# A helical minibinder for an elongation factor domain

A phenylalanine on a helix near the C terminus marked the binding site on the target, a bacterial elongation factor EFG domain-containing protein. All structures and binding effects here were computed, and only experiments could confirm them.

Target sequence: MLEPYLSFKIYAPQEYLSRAYTDAPKYCANIVDTQLKNNEVILSGEIPARCIQEYRSDLTFFTNGRSVCLTELKGYHVTTGEPVCQPRRPNSRIDKVRYMFNKIT

Starting binder: HHYEKVLKKLSKKARRKVRKMFKLVIKFLKNNDIDEEEFRELSQLATQTIAKVMKKHGVSDKVAAEVLEALDRVMKIVKNQ

Structure prediction before any mutation:
């Protein structure tokens, strides 16, 4: 089964950058680009369409309405019928990095 | 150029941890030809973990944004080599 994915661009005061990143996995959002210009941040990424409303609401809440989140249909991803956030992949080569990060933090 | 200039804005304790994480990600990317989905997973993991460390050590949001932007830039450069 295919589910729609959106591309997003988020414009917000740069003070909210850390929170936007730490909240992203809660909504299955994947931030792929970050730009810093004139005390603003522009975050670009992708998100399942089913998750955008909650992420948008969260962004509005913690920025006190000072964020702008623009979206566009990016395409479709194949699903197994489960609502799945990408970080839960078994046998990912990234698990080695996750282990090493846990030892540093 | 070098991301180290941005990391010097961090306190010594935070800088040491963040530098280790940058080096680990860079080394992983140089040694592994990962696909686009794996790159997204790595980017999300690194960004979230480094942001958490910086928040724990009281790094200002402005400096944190600069560090995370530097991470994104260096990862893209290394991935495309």
């Amino acid at each position: 089964m295919l589910e729609p994915y959106l591309s997003f661009k988020i414009y917000a005061p740069q003070e909210y950058l850390s929170r936007a990143y730490t909240d992203a996995p809660k909504y299955c959002a994947n931030i792929v680009d970050t730009q810093l210009k004139n005390n603003e941040v522009i975050l670009s990424g992708e998100i399942p369409a089913r998750c955008i409303q909650e992420y948008r609401s969260d962004l509005t809440f913690f920025t006190n309405g000072r964020s702008v989140c623009l979206t566009e249909l990016k395409g479709y991803h194949v699903t197994t019928g489960e609502p799945v956030c990408q970080p839960r992949r078994p046998n990912s080569r990234i698990d080695k990095v996750r282990y090493m990060f846990n030892k540093i933090t | 150029h070098h991301y180290e200039k941005v990391l010097k804005k961090l306190s010594k304790k935070a800088r040491r941890k963040v530098r280790k994480m940058f080096k680990l990600v860079i080394k992983f990317l140089k040694n592994n030809d990962i696909d686009e989905e794996e790159f997204r997973e790595l980017s999300q993991l690194a960004t979230q973990t480094i942001a958490k460390v910086m928040k724990k050590h009281g790094v200002s949001d402005k400096v944190a944004a600069e560090v995370l932007e530097a991470l994104d830039r260096v990862m893209k450069i290394v991935k495309n080599q």

That residue, Phe101, lay against binder helices 2 and 3, while helices 3 and 4 covered a second target patch around Leu17, Tyr21 and Leu36. Each trial changed the parent, meaning the best design so far. Every change was in the binder, and the residues it is described as touching belong to the target.

## 1. Lys17Ser + Met21Gly + Leu45Arg

Binder Lys17 and Met21 rested on target Ile104, Met21 also met Phe101, and Leu45 covered Val97, Arg98 and Phe101. Predicted binding was weaker, and the parent stayed. No reliable pose emerged, plausibly because glycine removed nonpolar packing and arginine brought positive charge toward Arg98.

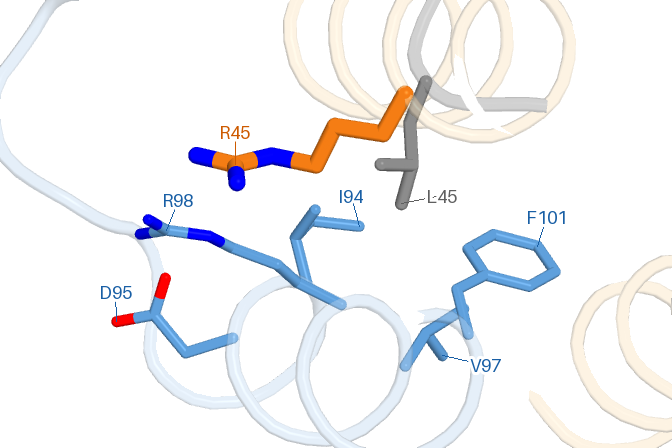
Leu45Arg near target Val97, Arg98 and Phe101, with the old side chain gray, the new one orange and target residues blue. Throughout, dashed lines are the polar contacts of just the one model drawn; some don't hold up in repeat predictions, and the text doesn't count them.

## 2. Arg40Lys + Leu45Arg + Glu69Gln

Binder Arg40 touched target Val32 and paired with Glu46, Leu45 lay on the Phe101 helix, and Glu69 touched Leu36. Predicted affinity was lower. The binder could not be placed with confidence. Arginine at 45, shared with trial 1, was the natural suspect, though it was never tested alone.

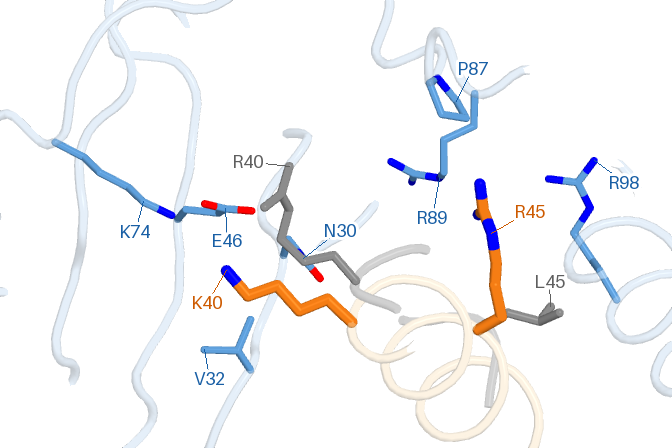
Leu45Arg and Arg40Lys with target Val32, Glu46 and Arg98.

## 3. Lys17His + Leu24Phe + Gln44Phe

In the parent, Lys17 met target Ile104, Leu24 contacted Val97, Met100 and Phe101, and Gln44 hydrogen-bonded to the Ala29 backbone. The changes reduced predicted binding and left the pose uncertain. Phenylalanine could not supply that hydrogen bond at 44 and may have been too bulky at 24.

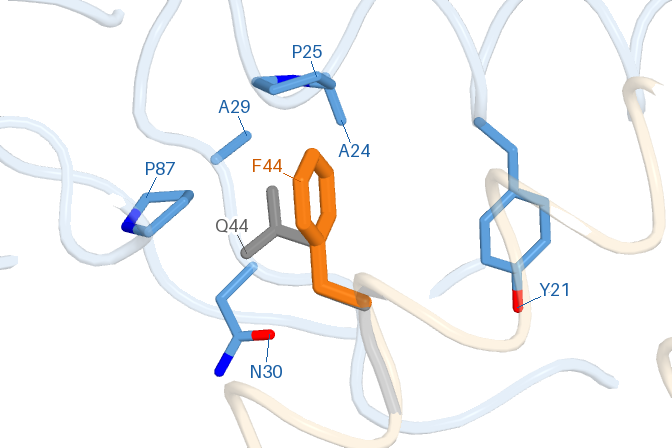
Gln44Phe, laid onto the parent's pose, near target Tyr21, Pro25 and Ala29.

## 4. Glu38Ser + Leu42Phe

Binder Glu38 formed a salt bridge with target Arg93, and Leu42 sat against Ile94 and Val97. Predicted binding was essentially unchanged, so the parent was kept. Phenylalanine retained both of leucine's partners, and a new hydrogen bond from binder Asn32 to Arg93 may have offset the lost bridge.

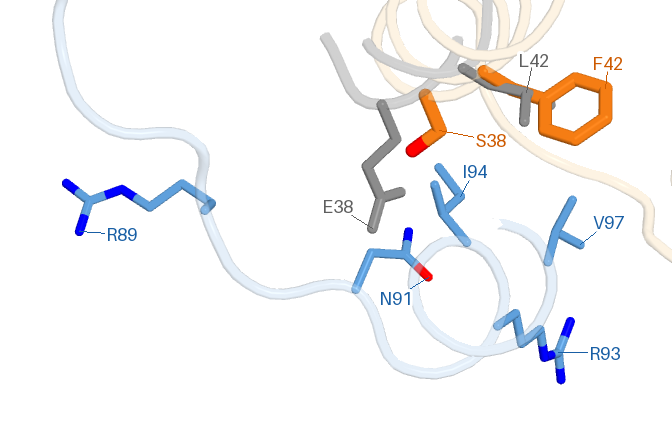
Leu42Phe and Glu38Ser beside target Arg93, Ile94 and Val97.

## 5. Phe28Tyr + Leu42Tyr + Gln48Asp

Binder Phe28 and Leu42 shared target Ile94 and Val97, while Gln48 lay on Pro25. Predicted binding came out weaker, with no dependable pose. Putting two hydroxyls and a carboxylate against largely nonpolar surfaces may have cost them favorable contact with water.

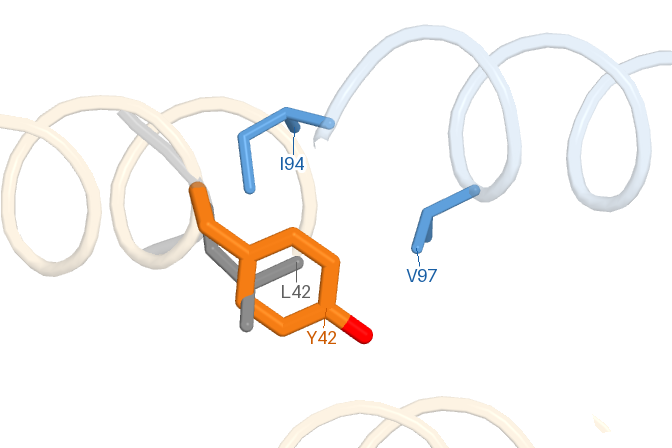
Leu42Tyr, laid onto the parent's pose, with target Ile94 and Val97.

## 6. Arg40Asn + Gln48Leu + Glu66Tyr

Binder Arg40 paired with target Glu46 but sat near the like-charged Lys74, Gln48 met Pro25, and Glu66 grazed Leu36. Predicted affinity was about the same, and nothing was carried forward. Leucine reached Thr22 and Pro25, and tyrosine leaned on Leu36, perhaps balancing the lost salt bridge.

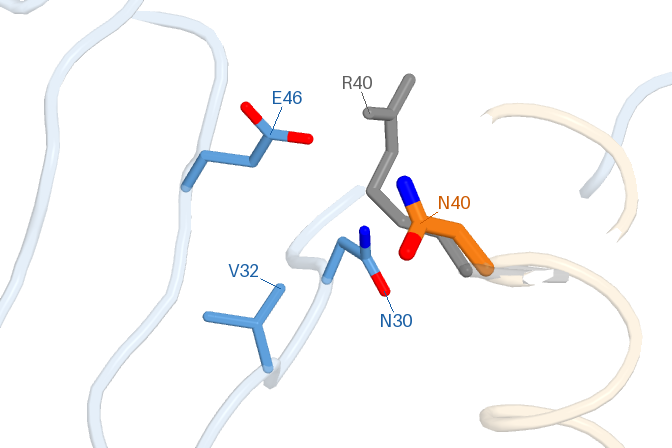
Arg40Asn facing target Asn30, Val32 and Glu46.

## 7. Leu24Ile + Asp35Ser + Lys52Gln

Binder Leu24 contacted target Val97, Met100 and Phe101, Asp35 brushed Arg93 from a loop, and Lys52 had no steady partner. Predicted binding was much stronger, and this variant became the parent.

Isoleucine kept Met100 and Phe101, serine still brushed Arg93, and glutamine lightly touched Thr22 and Pro25. Elsewhere, binder Gln48 gained packing and a backbone hydrogen bond with target Tyr21, and binder Lys55 reached Thr22. Helix 3 may have seated better, although no single change could be credited.

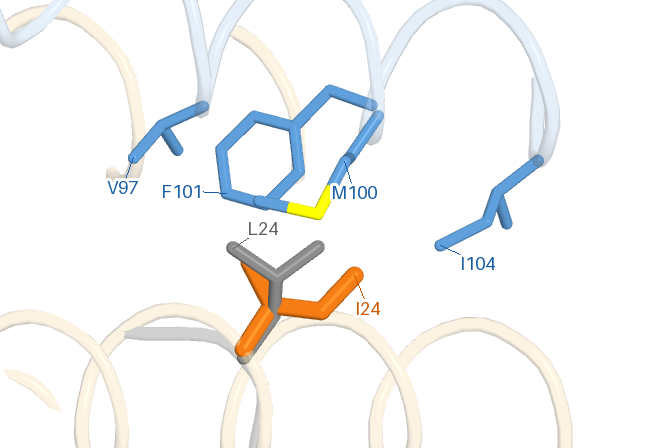
Leu24Ile near target Met100 and Phe101, with the old binder laid onto the new pose.

## 8. Ala64Tyr + Ala65Lys + Leu68Ile

On binder helix 4, Ala64 grazed target Ser18, Ala65 met Glu15, and Leu68 covered Leu17 and Ser18. Predicted affinity was far lower. The pose shifted, none of the new side chains held a steady contact, and binder Thr47 and Gln48 lost interactions with Tyr21. Large replacements for the alanines probably pushed the helix away.

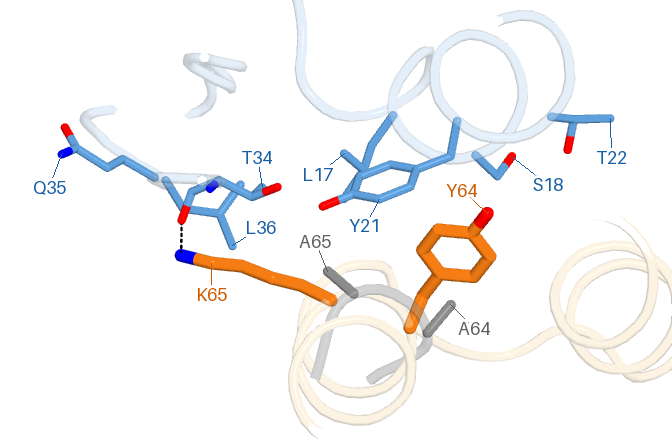
Ala65Lys and Ala64Tyr near target Leu17, Ser18 and Leu36, with the old binder laid onto the new pose.

## 9. Glu41Asp + Ala46Leu + Ala65Leu

Binder Glu41 hydrogen-bonded to target Ser92 and paired with Arg98, while Ala46 touched Phe101 and Ala65 touched Glu15. Predicted binding was sharply reduced, and no trustworthy pose was found. The leucines may have overfilled tight spaces, and the shorter aspartate may have missed glutamate's partners.

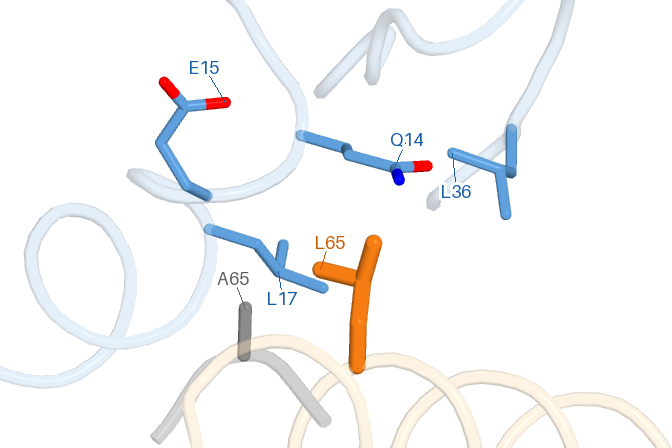
Ala65Leu among target Gln14, Glu15, Leu17 and Leu36.

## 10. Met21Tyr + Gln48Ile + Val53Glu

Binder Met21 lay across target Phe101 and Ile104, Gln48 bonded to the backbone of target Tyr21, and Val53 met Thr105. The variant had much weaker predicted binding and no settled placement. A rigid ring may have fitted poorly where flexible methionine had been, while the other changes removed a hydrogen-bonding group and put charge at a packing contact.

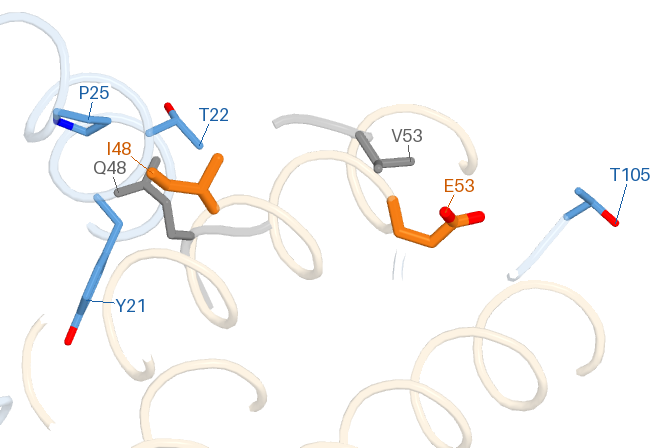
Gln48Ile and Val53Glu with target Tyr21, Pro25 and Thr105.

## 11. Tyr3Ser + Val25Thr + Asp72Leu

Binder Tyr3 had no lasting target contact, Val25 touched Phe101, and Asp72 lay against Leu36. Predicted binding improved, and all three changes passed into the parent. Leucine covered both Thr34 and Leu36, whereas threonine only skimmed Phe101 and serine found no partner. Replacing a charge beside Leu36 with a nonpolar group seemed the likeliest benefit, though it was not isolated.

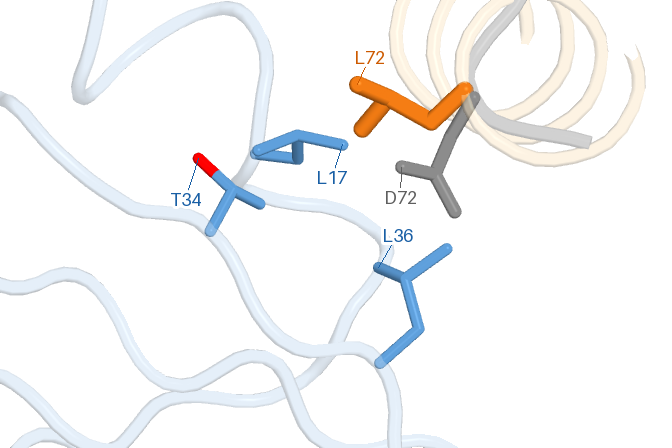
Asp72Leu beside target Leu17, Thr34 and Leu36.

## 12. Lys17Ala + Thr25Asn + Ala65Glu

Binder Lys17 rested on target Ile104, Thr25 skimmed Phe101, and Ala65 faced Glu15. Predicted affinity was much lower, and the pose was unresolved. Glutamate at 65 could have crowded and repelled Glu15, while alanine at 17 lacked the long carbon chain that had reached Ile104.

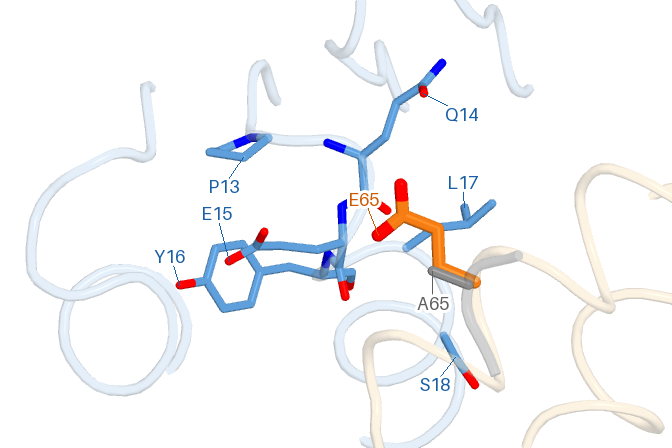
Ala65Glu, laid onto the parent's pose, near target Gln14, Glu15 and Leu17.

## 13. Asp61Glu + Ala64Met + Leu72Val

Binder Asp61 formed a salt bridge with target Arg19, Ala64 grazed Ser18, and Leu72 covered Thr34 and Leu36. Predicted binding was far weaker. In a shifted pose, glutamate hydrogen-bonded to Ser18, methionine also touched it, and valine moved to Val32. These contacts apparently could not repay the loss of the Arg19 bridge and of helix 3 packing against Tyr21 and Thr22.

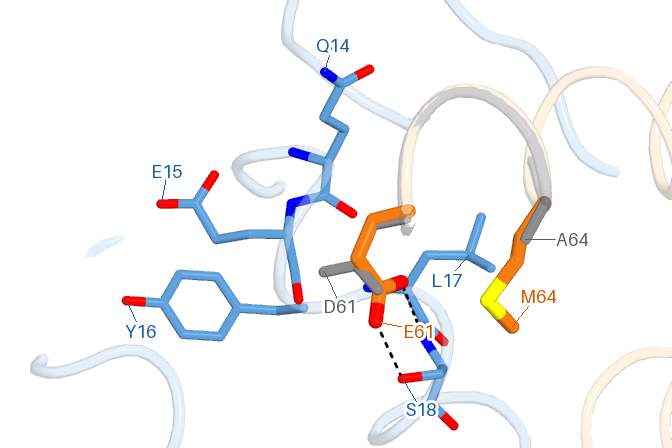
Asp61Glu and Ala64Met near target Glu15 and Ser18, with the old binder laid onto the new pose.

## 14. Met21Leu + Ala46Ile + Lys55Thr

Binder Met21 and Ala46 both contacted target Phe101, and Lys55 reached Thr22. This combination greatly reduced predicted binding and gave no reliable complex. Branched side chains may have distorted the fit around Phe101, suggesting that nonpolar character alone was not enough there.

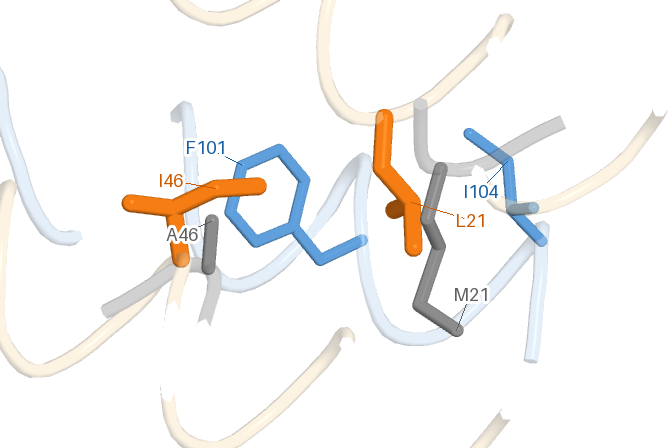
Met21Leu and Ala46Ile with target Phe101 and Ile104.

## 15. Glu41Leu + Thr47Trp + Lys55Thr

Binder Glu41 engaged target Ser92, Ile94 and Arg98, Thr47 touched Tyr21, and Lys55 touched Thr22. Predicted affinity fell far below the parent's, and the binder's position was uncertain. Leucine could not reproduce glutamate's polar bonds, and tryptophan may have been too large beside Tyr21.

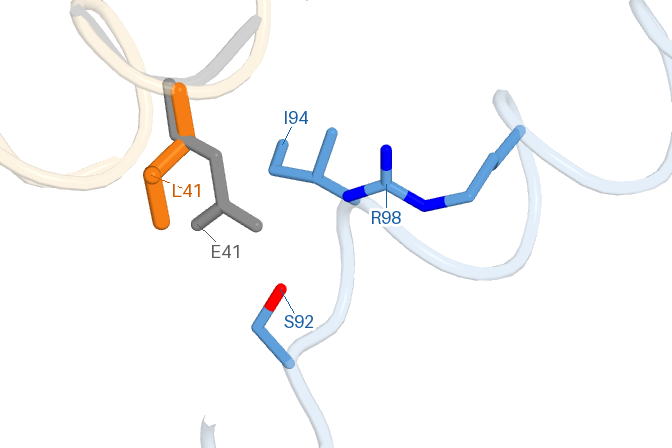
Glu41Leu, laid onto the parent's pose, with target Ser92, Ile94 and Arg98.

## 16. Thr25Ile + Ala46Ser

Binder Thr25 lightly touched target Phe101, and Ala46 sat directly against it. Predicted binding was much weaker. Isoleucine gained contact with the ring, but serine nearly lost it, and binder Asp61 lost its bridge to Arg19. A hydroxyl at 46 may have suited this nonpolar spot poorly, or the larger residue at 25 may have disturbed the fit.

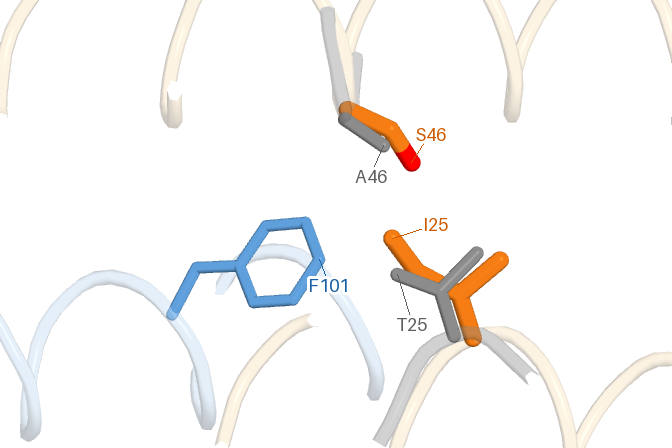
Ala46Ser and Thr25Ile around target Phe101.

## 17. Arg40Val + Thr47Met + Gln48Ala

Binder Arg40 brushed target Val32 and Asp33, Thr47 met Tyr21, and Gln48 held Tyr21 and Pro25. Predicted binding was effectively unchanged, and the parent remained. Valine settled on Val32, methionine spanned Leu17 and Tyr21, and alanine still touched Tyr21. This packing, with a new bond from binder Gln44 to the Ile31 backbone, may have made up for the hydrogen bond lost at 48.

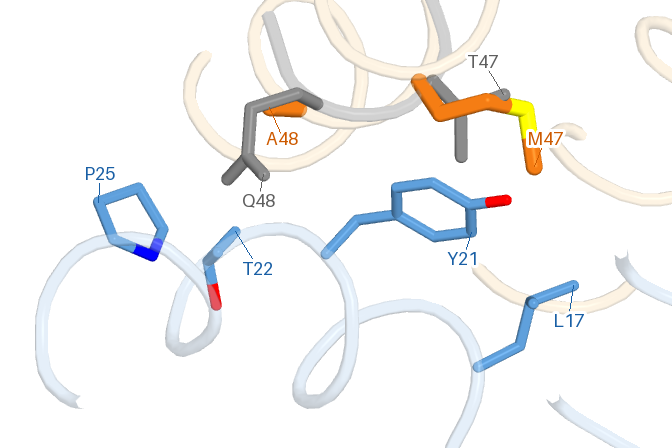
Gln48Ala and Thr47Met with target Leu17, Tyr21 and Pro25.

## 18. Asp33Ser + Gln44Leu + Thr47Tyr

The backbone of binder Asp33 hydrogen-bonded to target Arg93, Gln44 grazed Tyr21, Asn30 and Ile31, and Thr47 met Tyr21. The result was a much lower predicted affinity. Serine kept the backbone bond and tyrosine still touched Tyr21, but leucine only brushed Pro25. Binder Gln48, Lys55 and Asp61 all lost contacts, possibly because the ring at 47 held the surfaces apart.

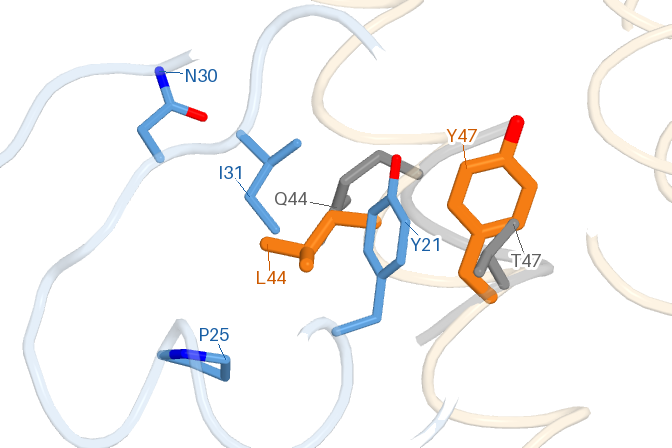
Gln44Leu and Thr47Tyr near target Tyr21, Pro25 and Ile31.

## 19. Thr25Val + Leu42Lys

Binder Thr25 skimmed target Phe101, and Leu42 lay on Ile94 and Val97. Predicted binding was stronger, and both changes were kept.

Lysine retained Val97 and added a salt bridge to Asp95, while valine, the starting residue at 25, only skimmed Phe101. Binder Gln44 gained a hydrogen bond to Tyr21, although binder Phe28 and Asp33 let go of Arg93. Lysine's carbon chain and charged tip probably suited this mixed surface, but valine may also have contributed.

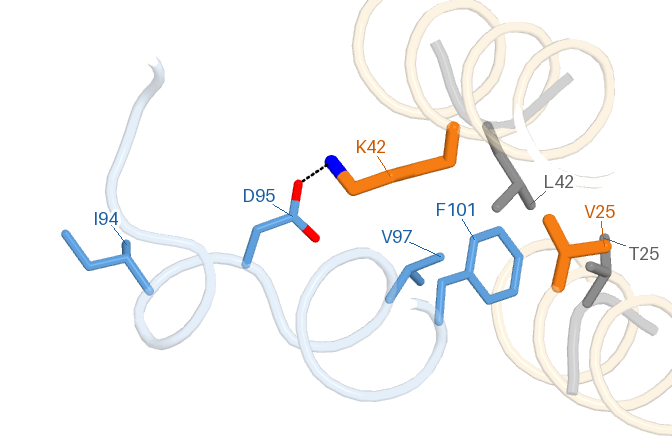
Leu42Lys and Thr25Val with target Asp95, Val97 and Phe101.

## The final design and what the target wants

The variant from trial 19 ranked best, with predicted binding far stronger than the start's. It carried Tyr3Ser + Leu24Ile + Asp35Ser + Leu42Lys + Lys52Gln + Asp72Leu.

Final binder: HHSEKVLKKLSKKARRKVRKMFKIVIKFLKNNDISEEEFREKSQLATQTIAQVMKKHGVSDKVAAEVLEALLRVMKIVKNQ

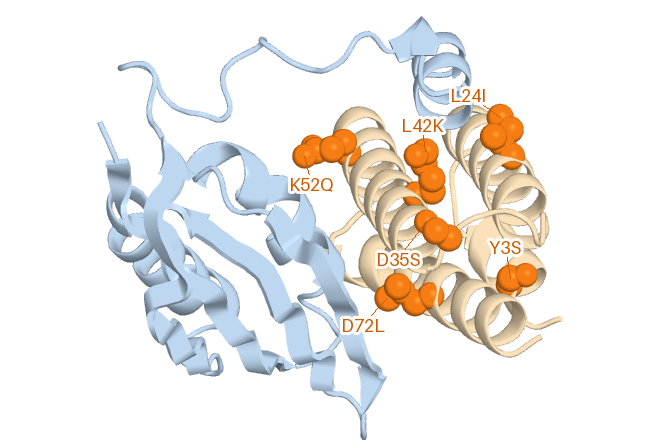
The whole final complex, with the target pale blue, the binder pale orange and side chains that differ from the start as orange spheres.

The predictions favored a close nonpolar fit around target Phe101, built from binder Met21, Ile24, Leu45 and a small Ala46, with Thr49 alongside. At its edges, binder Lys17 and Lys20 covered Ile104, Phe28 met Val97, and Lys42 combined packing with a charge complementary to Asp95.

On the second patch, they favored binder glutamines at 44, 48 and 52, which hydrogen-bonded to the target backbone at Ile31, Tyr21 and Thr22, respectively. Helix 4 did best with Asp61 opposite target Arg19, alanines at 64 and 65, and leucines at 68 and 72 against Leu17 and Leu36. Binder positions 40 and 48 tolerated some alternatives, and 47 accepted methionine.

The predictions disfavored variants with arginine at 45, large aromatics at 47, nonpolar residues at 44, or any tested replacement of binder Met21, Glu41, Ala46, Ala64 or Ala65. Because the changes came in groups, these single-position preferences remained inferences.